# A minibinder against a Burkholderia territorii NUDIX hydrolase

The target is a NUDIX hydrolase from Burkholderia territorii: MKERATVLCRRGDRILLVARLNARWTLPGGKPNDGESLRDAARRELQEETGLACGNARYLFRIAGTHKLHHVFLADIEPGAVARPAGEIAHCAWIDRESLGSLYCSQPTPRIVELAFEWLRQPRLVPGMIDQDVADLAS

The starting minibinder: MKFYSIVFIIQDKEGETYLKVYSAPASVKNLKEVTEYRKKELLEKLKGYPDLKLVEIEVPLVERN

Predicted structure:
């Protein structure tokens, strides 16, 4: 199973999504290069796709998709930084997470966001469950 | 199950992009009328935020996961 660094950028209840032209919206991210850590891949992919510099990328949890294991990082973004699409990305935009059900997203994205906000709210109540739920939520 | 994703694309003066998104069932009787209702509602709200403007509307028919 291929591993992916998957990046959550948030401002309150808003999250940053990206989309290739004519494709589903997804969280920024990608697979690590040879010899690259997942954390460094998270920071690199965020900058390549959105132009955002990340001061820190905090590991939250992992969740298995059908073909990928998502390692989810919370990106530490300067409050005034502006995201702009770059590289292969045609669009990037902030959305209230409550509206994800009405947007055309990649299959794991709404669940990843839901789990990330729960982890950030009460991490000590979730950590073992997140690890056990990864395979079950990958469908 | 298919639905229409009614996507309003809003930009601030710095060029940051935000989405306001609604849905309508694929069986909706008059998609244009629903879209115009939501557009009018959004534009009225944007009067209170002069630095934000609606720049684009997209309404793809999509499959719900």
């Amino acid at each position: 199973m291929k591993e992916r660094a998957t990046v959550l950028c948030r401002r309150g209840d808003r999250i940053l999504l990206v989309a290739r032209l004519n494709a589903r919206w997804t969280l920024p991210g990608g697979k690590p290069n040879d010899g690259e850590s997942l954390r460094d891949a998270a920071r690199r992919e965020l900058q390549e796709e959105t132009g955002l510099a990340c001061g820190n990328a905090r590991y939250l949890f992992r969740i298995a998709g059908t073909h990928k294991l998502h390692h989810v990082f919370l990106a530490d973004i300067e409050p005034g930084a502006v995201a702009r699409p770059a590289g292969e990305i045609a669009h990037c935009a902030w959305i209230d997470r409550e509206s994800l059900g009405s947007l055309y997203c990649s299959q794991p994205t709404p669940r990843i966001v839901e789990l990330a906000f729960e982890w950030l709210r009460q991490p000590r109540l979730v950590p073992g469950m997140i690890d056990q739920d990864v395979a079950d939520l990958a469908s | 199950m298919k639905f229409y994703s009614i996507v309003f694309i809003i930009q601030d003066k710095e060029g940051e992009t935000y989405l306001k998104v609604y849905s309508a069932p694929a069986s909706v009787k008059n998609l244009k009328e629903v879209t115009e209702y939501r557009k009018k509602e959004l534009l009225e709200k944007l009067k209170g935020y002069p630095d934000l403007k609606l720049v684009e509307i997209e309404v793809p028919l999509v499959e719900r996961n």

All the structures and binding outcomes here are computed predictions, and none is a laboratory measurement.

## The binder's sheet near target S102 and L103

The first mutant, S5N in the binder's first strand, underperforms the starting design in silico by a wide margin. Serine hydrogen-bonds to the backbone of S102, in a target helix, whereas the asparagine version has no reliably predicted binding arrangement. There may be room for only a small side chain this close to the target backbone.

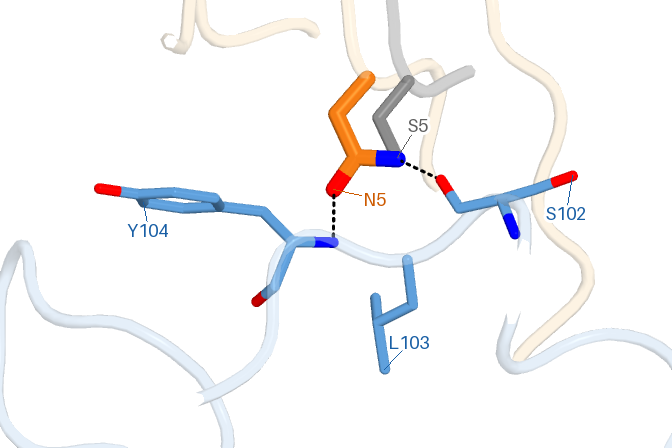
The S5N edit beside target S102, L103 and Y104, with the old side chain gray, the new one orange and target residues blue. Dashes in these pictures mark polar contacts in a single prediction; the description keeps to bonds found in a majority of the models.

V7W, on the same strand, falls far below the parent sequence (the best design so far) in silico. Valine only grazes target L103, while tryptophan rests against both L103 and target W25. More contact does not help here, perhaps because the bulky ring disturbs the fit of its neighbors.

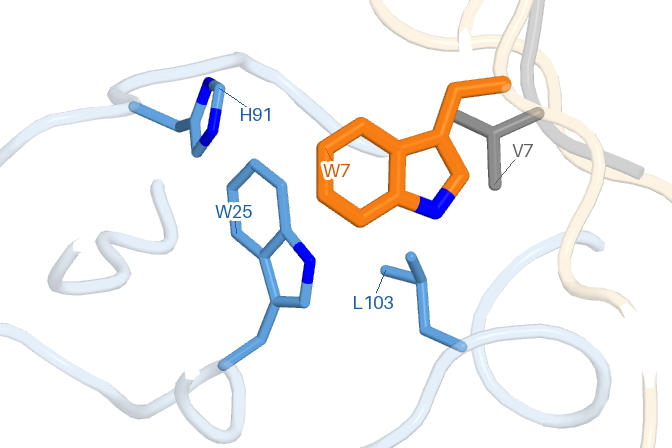
V7W with target W25, H91 and L103.

In the second strand, L19F also heavily underperforms in silico. Leucine nestles among target W25, A93, I95 and L103, and its backbone hydrogen-bonds to that of target W94. With phenylalanine, the binder's placement becomes uncertain, suggesting that this hydrophobic patch cannot accommodate a broad, rigid ring.

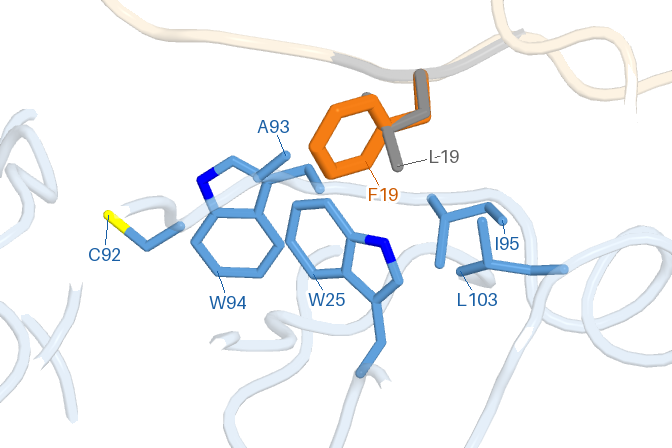
L19F overlaid on the parent's pose, with target W25, C92, A93, W94, I95 and L103.

Back in the first strand, F3S underperforms severely in silico. Phenylalanine lies against target S102, but serine makes no lasting contact. Binder R64 picks up packing and a hydrogen bond with S102, which apparently cannot make up for the missing ring.

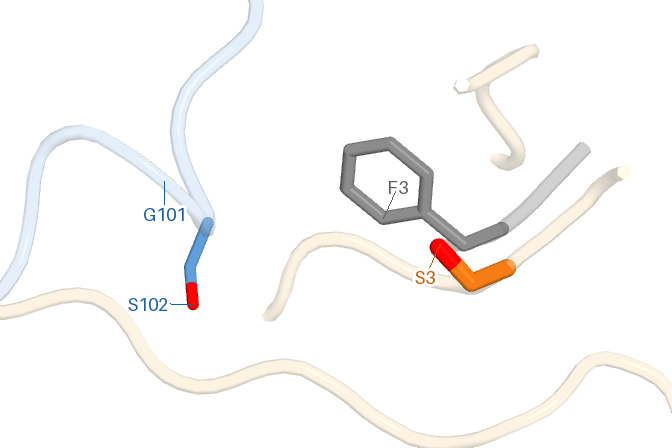
F3S with target G101 and S102.

The fourth-strand mutant R64S underperforms the parent sequence in silico. Arginine reaches the backbone of target G101 to form a hydrogen bond, while serine, probably too short, has no consistent hold on the target.

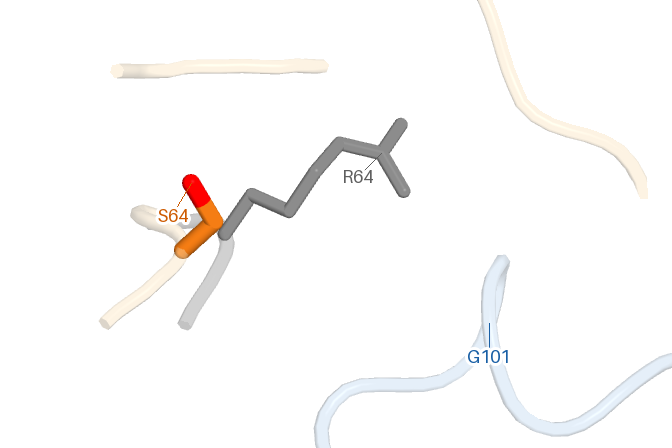
R64S with target G101.

With V7F, the binder underperforms by a long way in silico. Valine's light touch on target L103 gives way to a complex that cannot be modelled with confidence. Both aromatic replacements fare poorly at this position, which points to limited space.

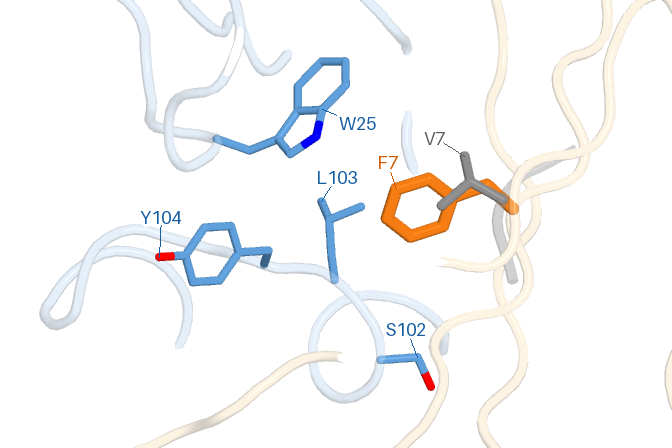
V7F with target W25, S102, L103 and Y104.

## Around target R11

E16R reverses a charge in the second strand and underperforms in silico. Glutamate forms a salt bridge with target R11, hydrogen-bonds to target W94 and the A83 backbone, and leans on V82 and W94. Arginine keeps the V82 contact and bonds to the target's G80 backbone, but gives up the rest and puts positive charge near R11. Binder E14 also loses its backbone hydrogen bond to target R84. The broken polar network is a likely cause, and the starting design remains the parent sequence.

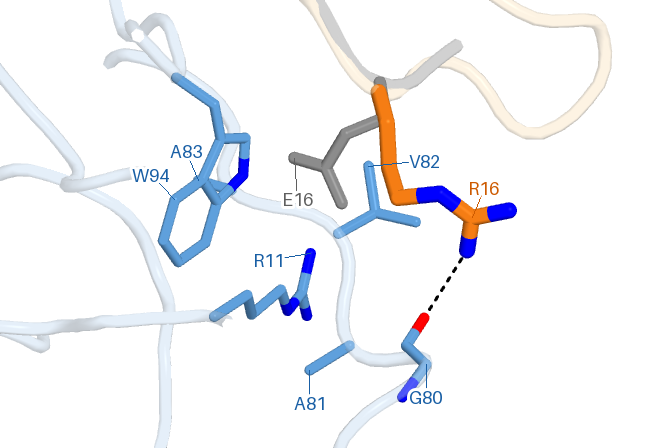
E16R with target R11, G80, A81, V82, A83 and W94.

The same swap in the adjoining loop, E14R, outperforms the parent sequence in silico and is carried forward. In place of glutamate's backbone hydrogen bond to target R84, arginine bonds to the backbone of target G80 and lies against V82. It too approaches the positive R11, but binder E16 is still there to pair with that charge. The new contacts with the target's loop may therefore outweigh the repulsion.

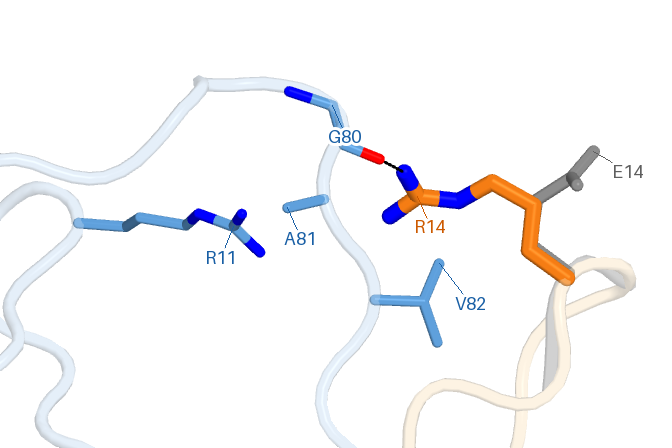
E14R with target R11, G80, A81 and V82.

## The binder's C-terminus

N65Q, at the tip of the chain, performs about level with the new parent sequence in silico and is not kept. Asparagine sits against target Q107, while the longer glutamine merely brushes target R24, Y104, C105 and Q107.

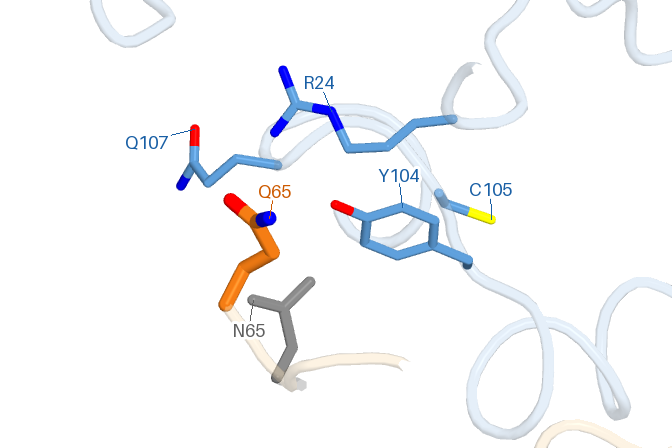
N65Q with target R24, Y104, C105 and Q107.

Removing that side chain with N65G likewise makes little difference in silico. Glycine hardly reaches target Q107, so the asparagine contact seems to contribute little. N65 stays.

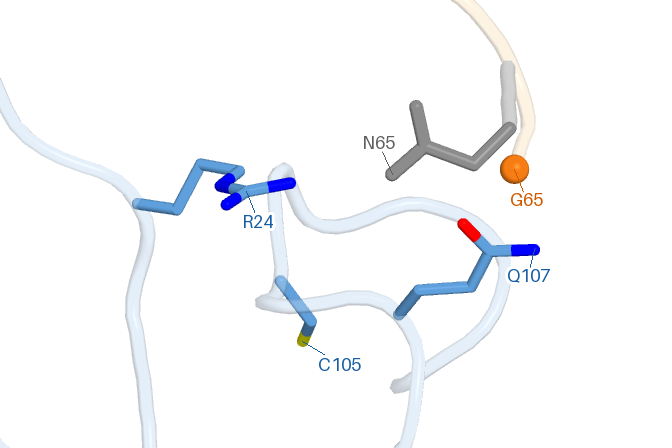
N65G with target R24, C105 and Q107.

## Along the target's W94 strand and nearby surface

The second-strand mutant T17I roughly matches the parent sequence in silico and is set aside. Both residues touch target A93 and share a backbone-to-backbone hydrogen bond with target W94. That pairing uses no side-chain atoms, which may explain why threonine's hydroxyl is dispensable.

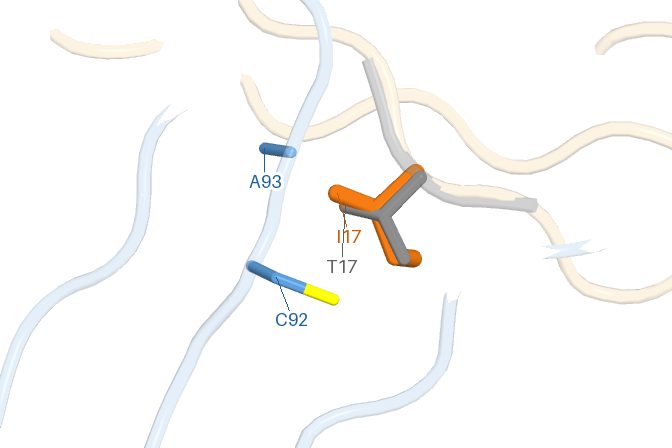
T17I with target C92 and A93.

L19R underperforms drastically in silico. Where leucine fits among target W25, A93, I95 and L103, arginine yields no dependable model of the complex. Burying a long, charged side chain in these nonpolar surroundings is probably too costly.

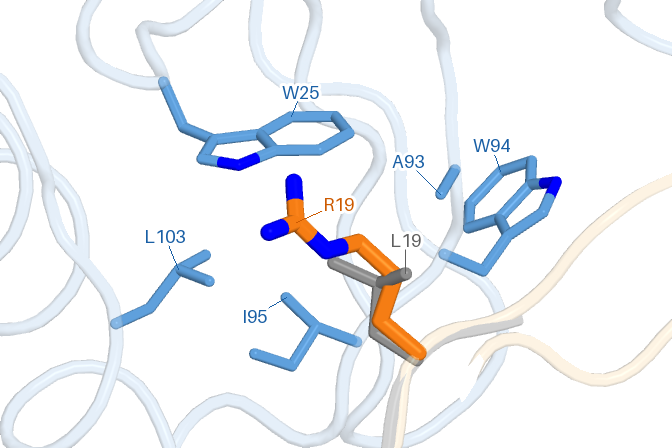
L19R overlaid on the parent's pose, with target W25, A93, W94, I95 and L103.

Farther along the strand, S23T comes out about even in silico. Threonine meets target S102 just as serine does. Elsewhere, binder V7 settles against target L103 as binder V21 leaves it, binder P60 meets target Y104, and binder E58 hydrogen-bonds to target H91. The reshuffle brings no clear benefit, and S23 remains.

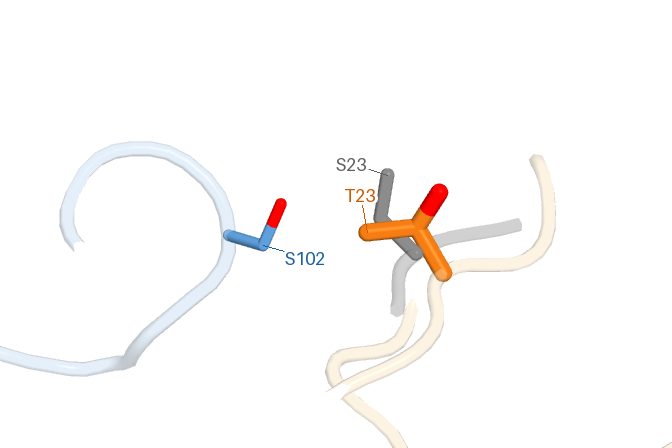
S23T with target S102.

Exchanging leucine for its isomer, L19I, gives a mutant that underperforms in silico. Isoleucine retains the backbone bond to target W94 and the contacts with W25, A93 and I95, but loses L103. New contacts from binder V21 to target S99 and from binder E58 to target H91 do not compensate. Taken with the phenylalanine and arginine mutants, this suggests that the site selects for leucine's shape as well as its hydrophobicity.

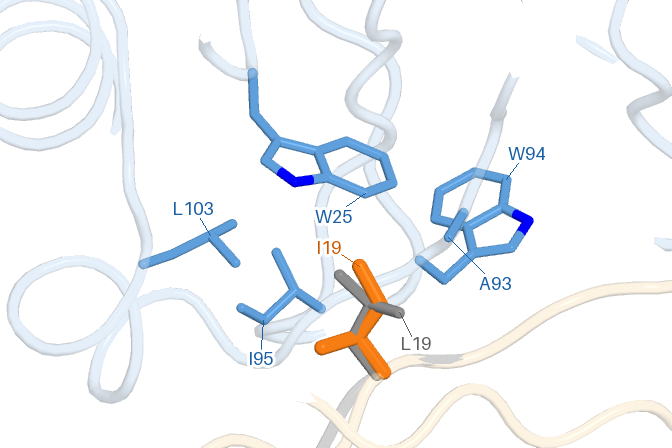
L19I with target W25, A93, W94, I95 and L103.

T17H outperforms the parent sequence in silico and joins E14R in the design. Histidine has the same contact with target A93 and backbone bond to W94 as threonine, while binder S23 slips off target S102. These contacts do not explain the gain.

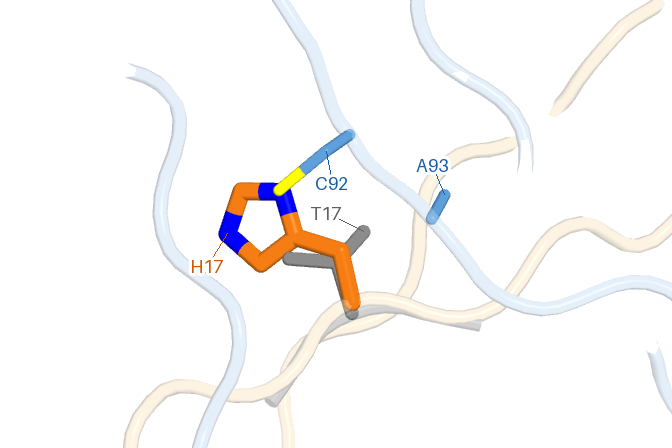
T17H with target C92 and A93.

In the third strand, E58Q outperforms the updated parent sequence in silico and is kept. Glutamate only skims target W25 and H91, whereas glutamine hydrogen-bonds to W25. Binder S5 also gains a hydrogen bond to the backbone of target Y104. A neutral amide may sit more comfortably than a charge at the edge of the hydrophobic patch.

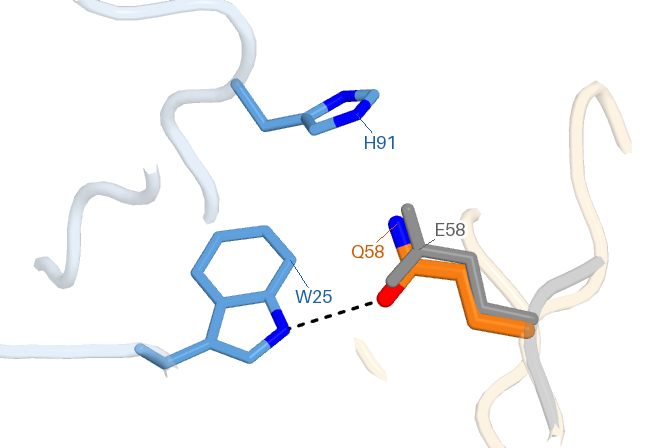
E58Q with target W25 and H91.

## The interface as a whole

The best design combines E14R, T17H and E58Q, and far outperforms the start in silico, with a confidently predicted interface. In this model, binder R14 still lies against target V82, but shows the backbone hydrogen bond to target R84 rather than the bond to G80.

Its sequence: MKFYSIVFIIQDKRGEHYLKVYSAPASVKNLKEVTEYRKKELLEKLKGYPDLKLVEIQVPLVERN

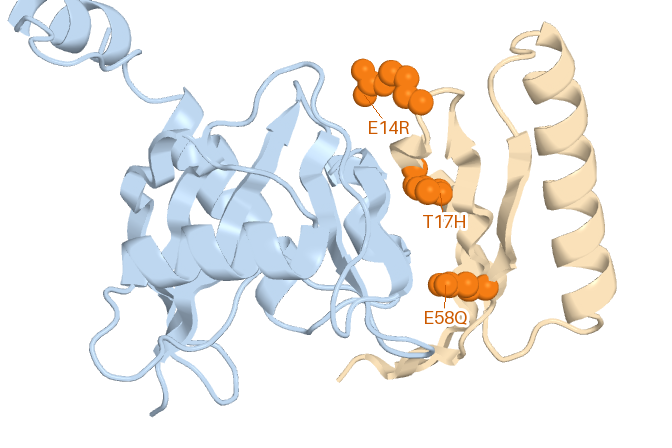
The whole final complex, with the target pale blue, the binder pale orange and the side chains changed by E14R, T17H and E58Q as orange spheres.

The predictions favor a binder whose second strand pairs with the backbone of target W94 through positions 17 and 19. Leucine is the preferred side chain at 19, where it meets target W25, A93, I95 and L103. Histidine does best of the residues tried at 17, for reasons that remain unclear. Nearby, the models prefer glutamate at binder position 16 to pair with target R11, arginine at 14 to lie along target V82, and glutamine at 58 to hydrogen-bond with target W25.

Against the target's helix, the predictions favor keeping the binder's aromatic F3, small polar S5 and long-reaching R64, with a compact valine at 7 beside target L103. Binder positions 23 and 65 tolerate the edits tried. The changes to avoid, for predicted binding, are aromatic bulk at 7, asparagine at 5, shortening 3 or 64 to serine, reversing the charge at 16, and altering the shape or charge of the leucine at 19.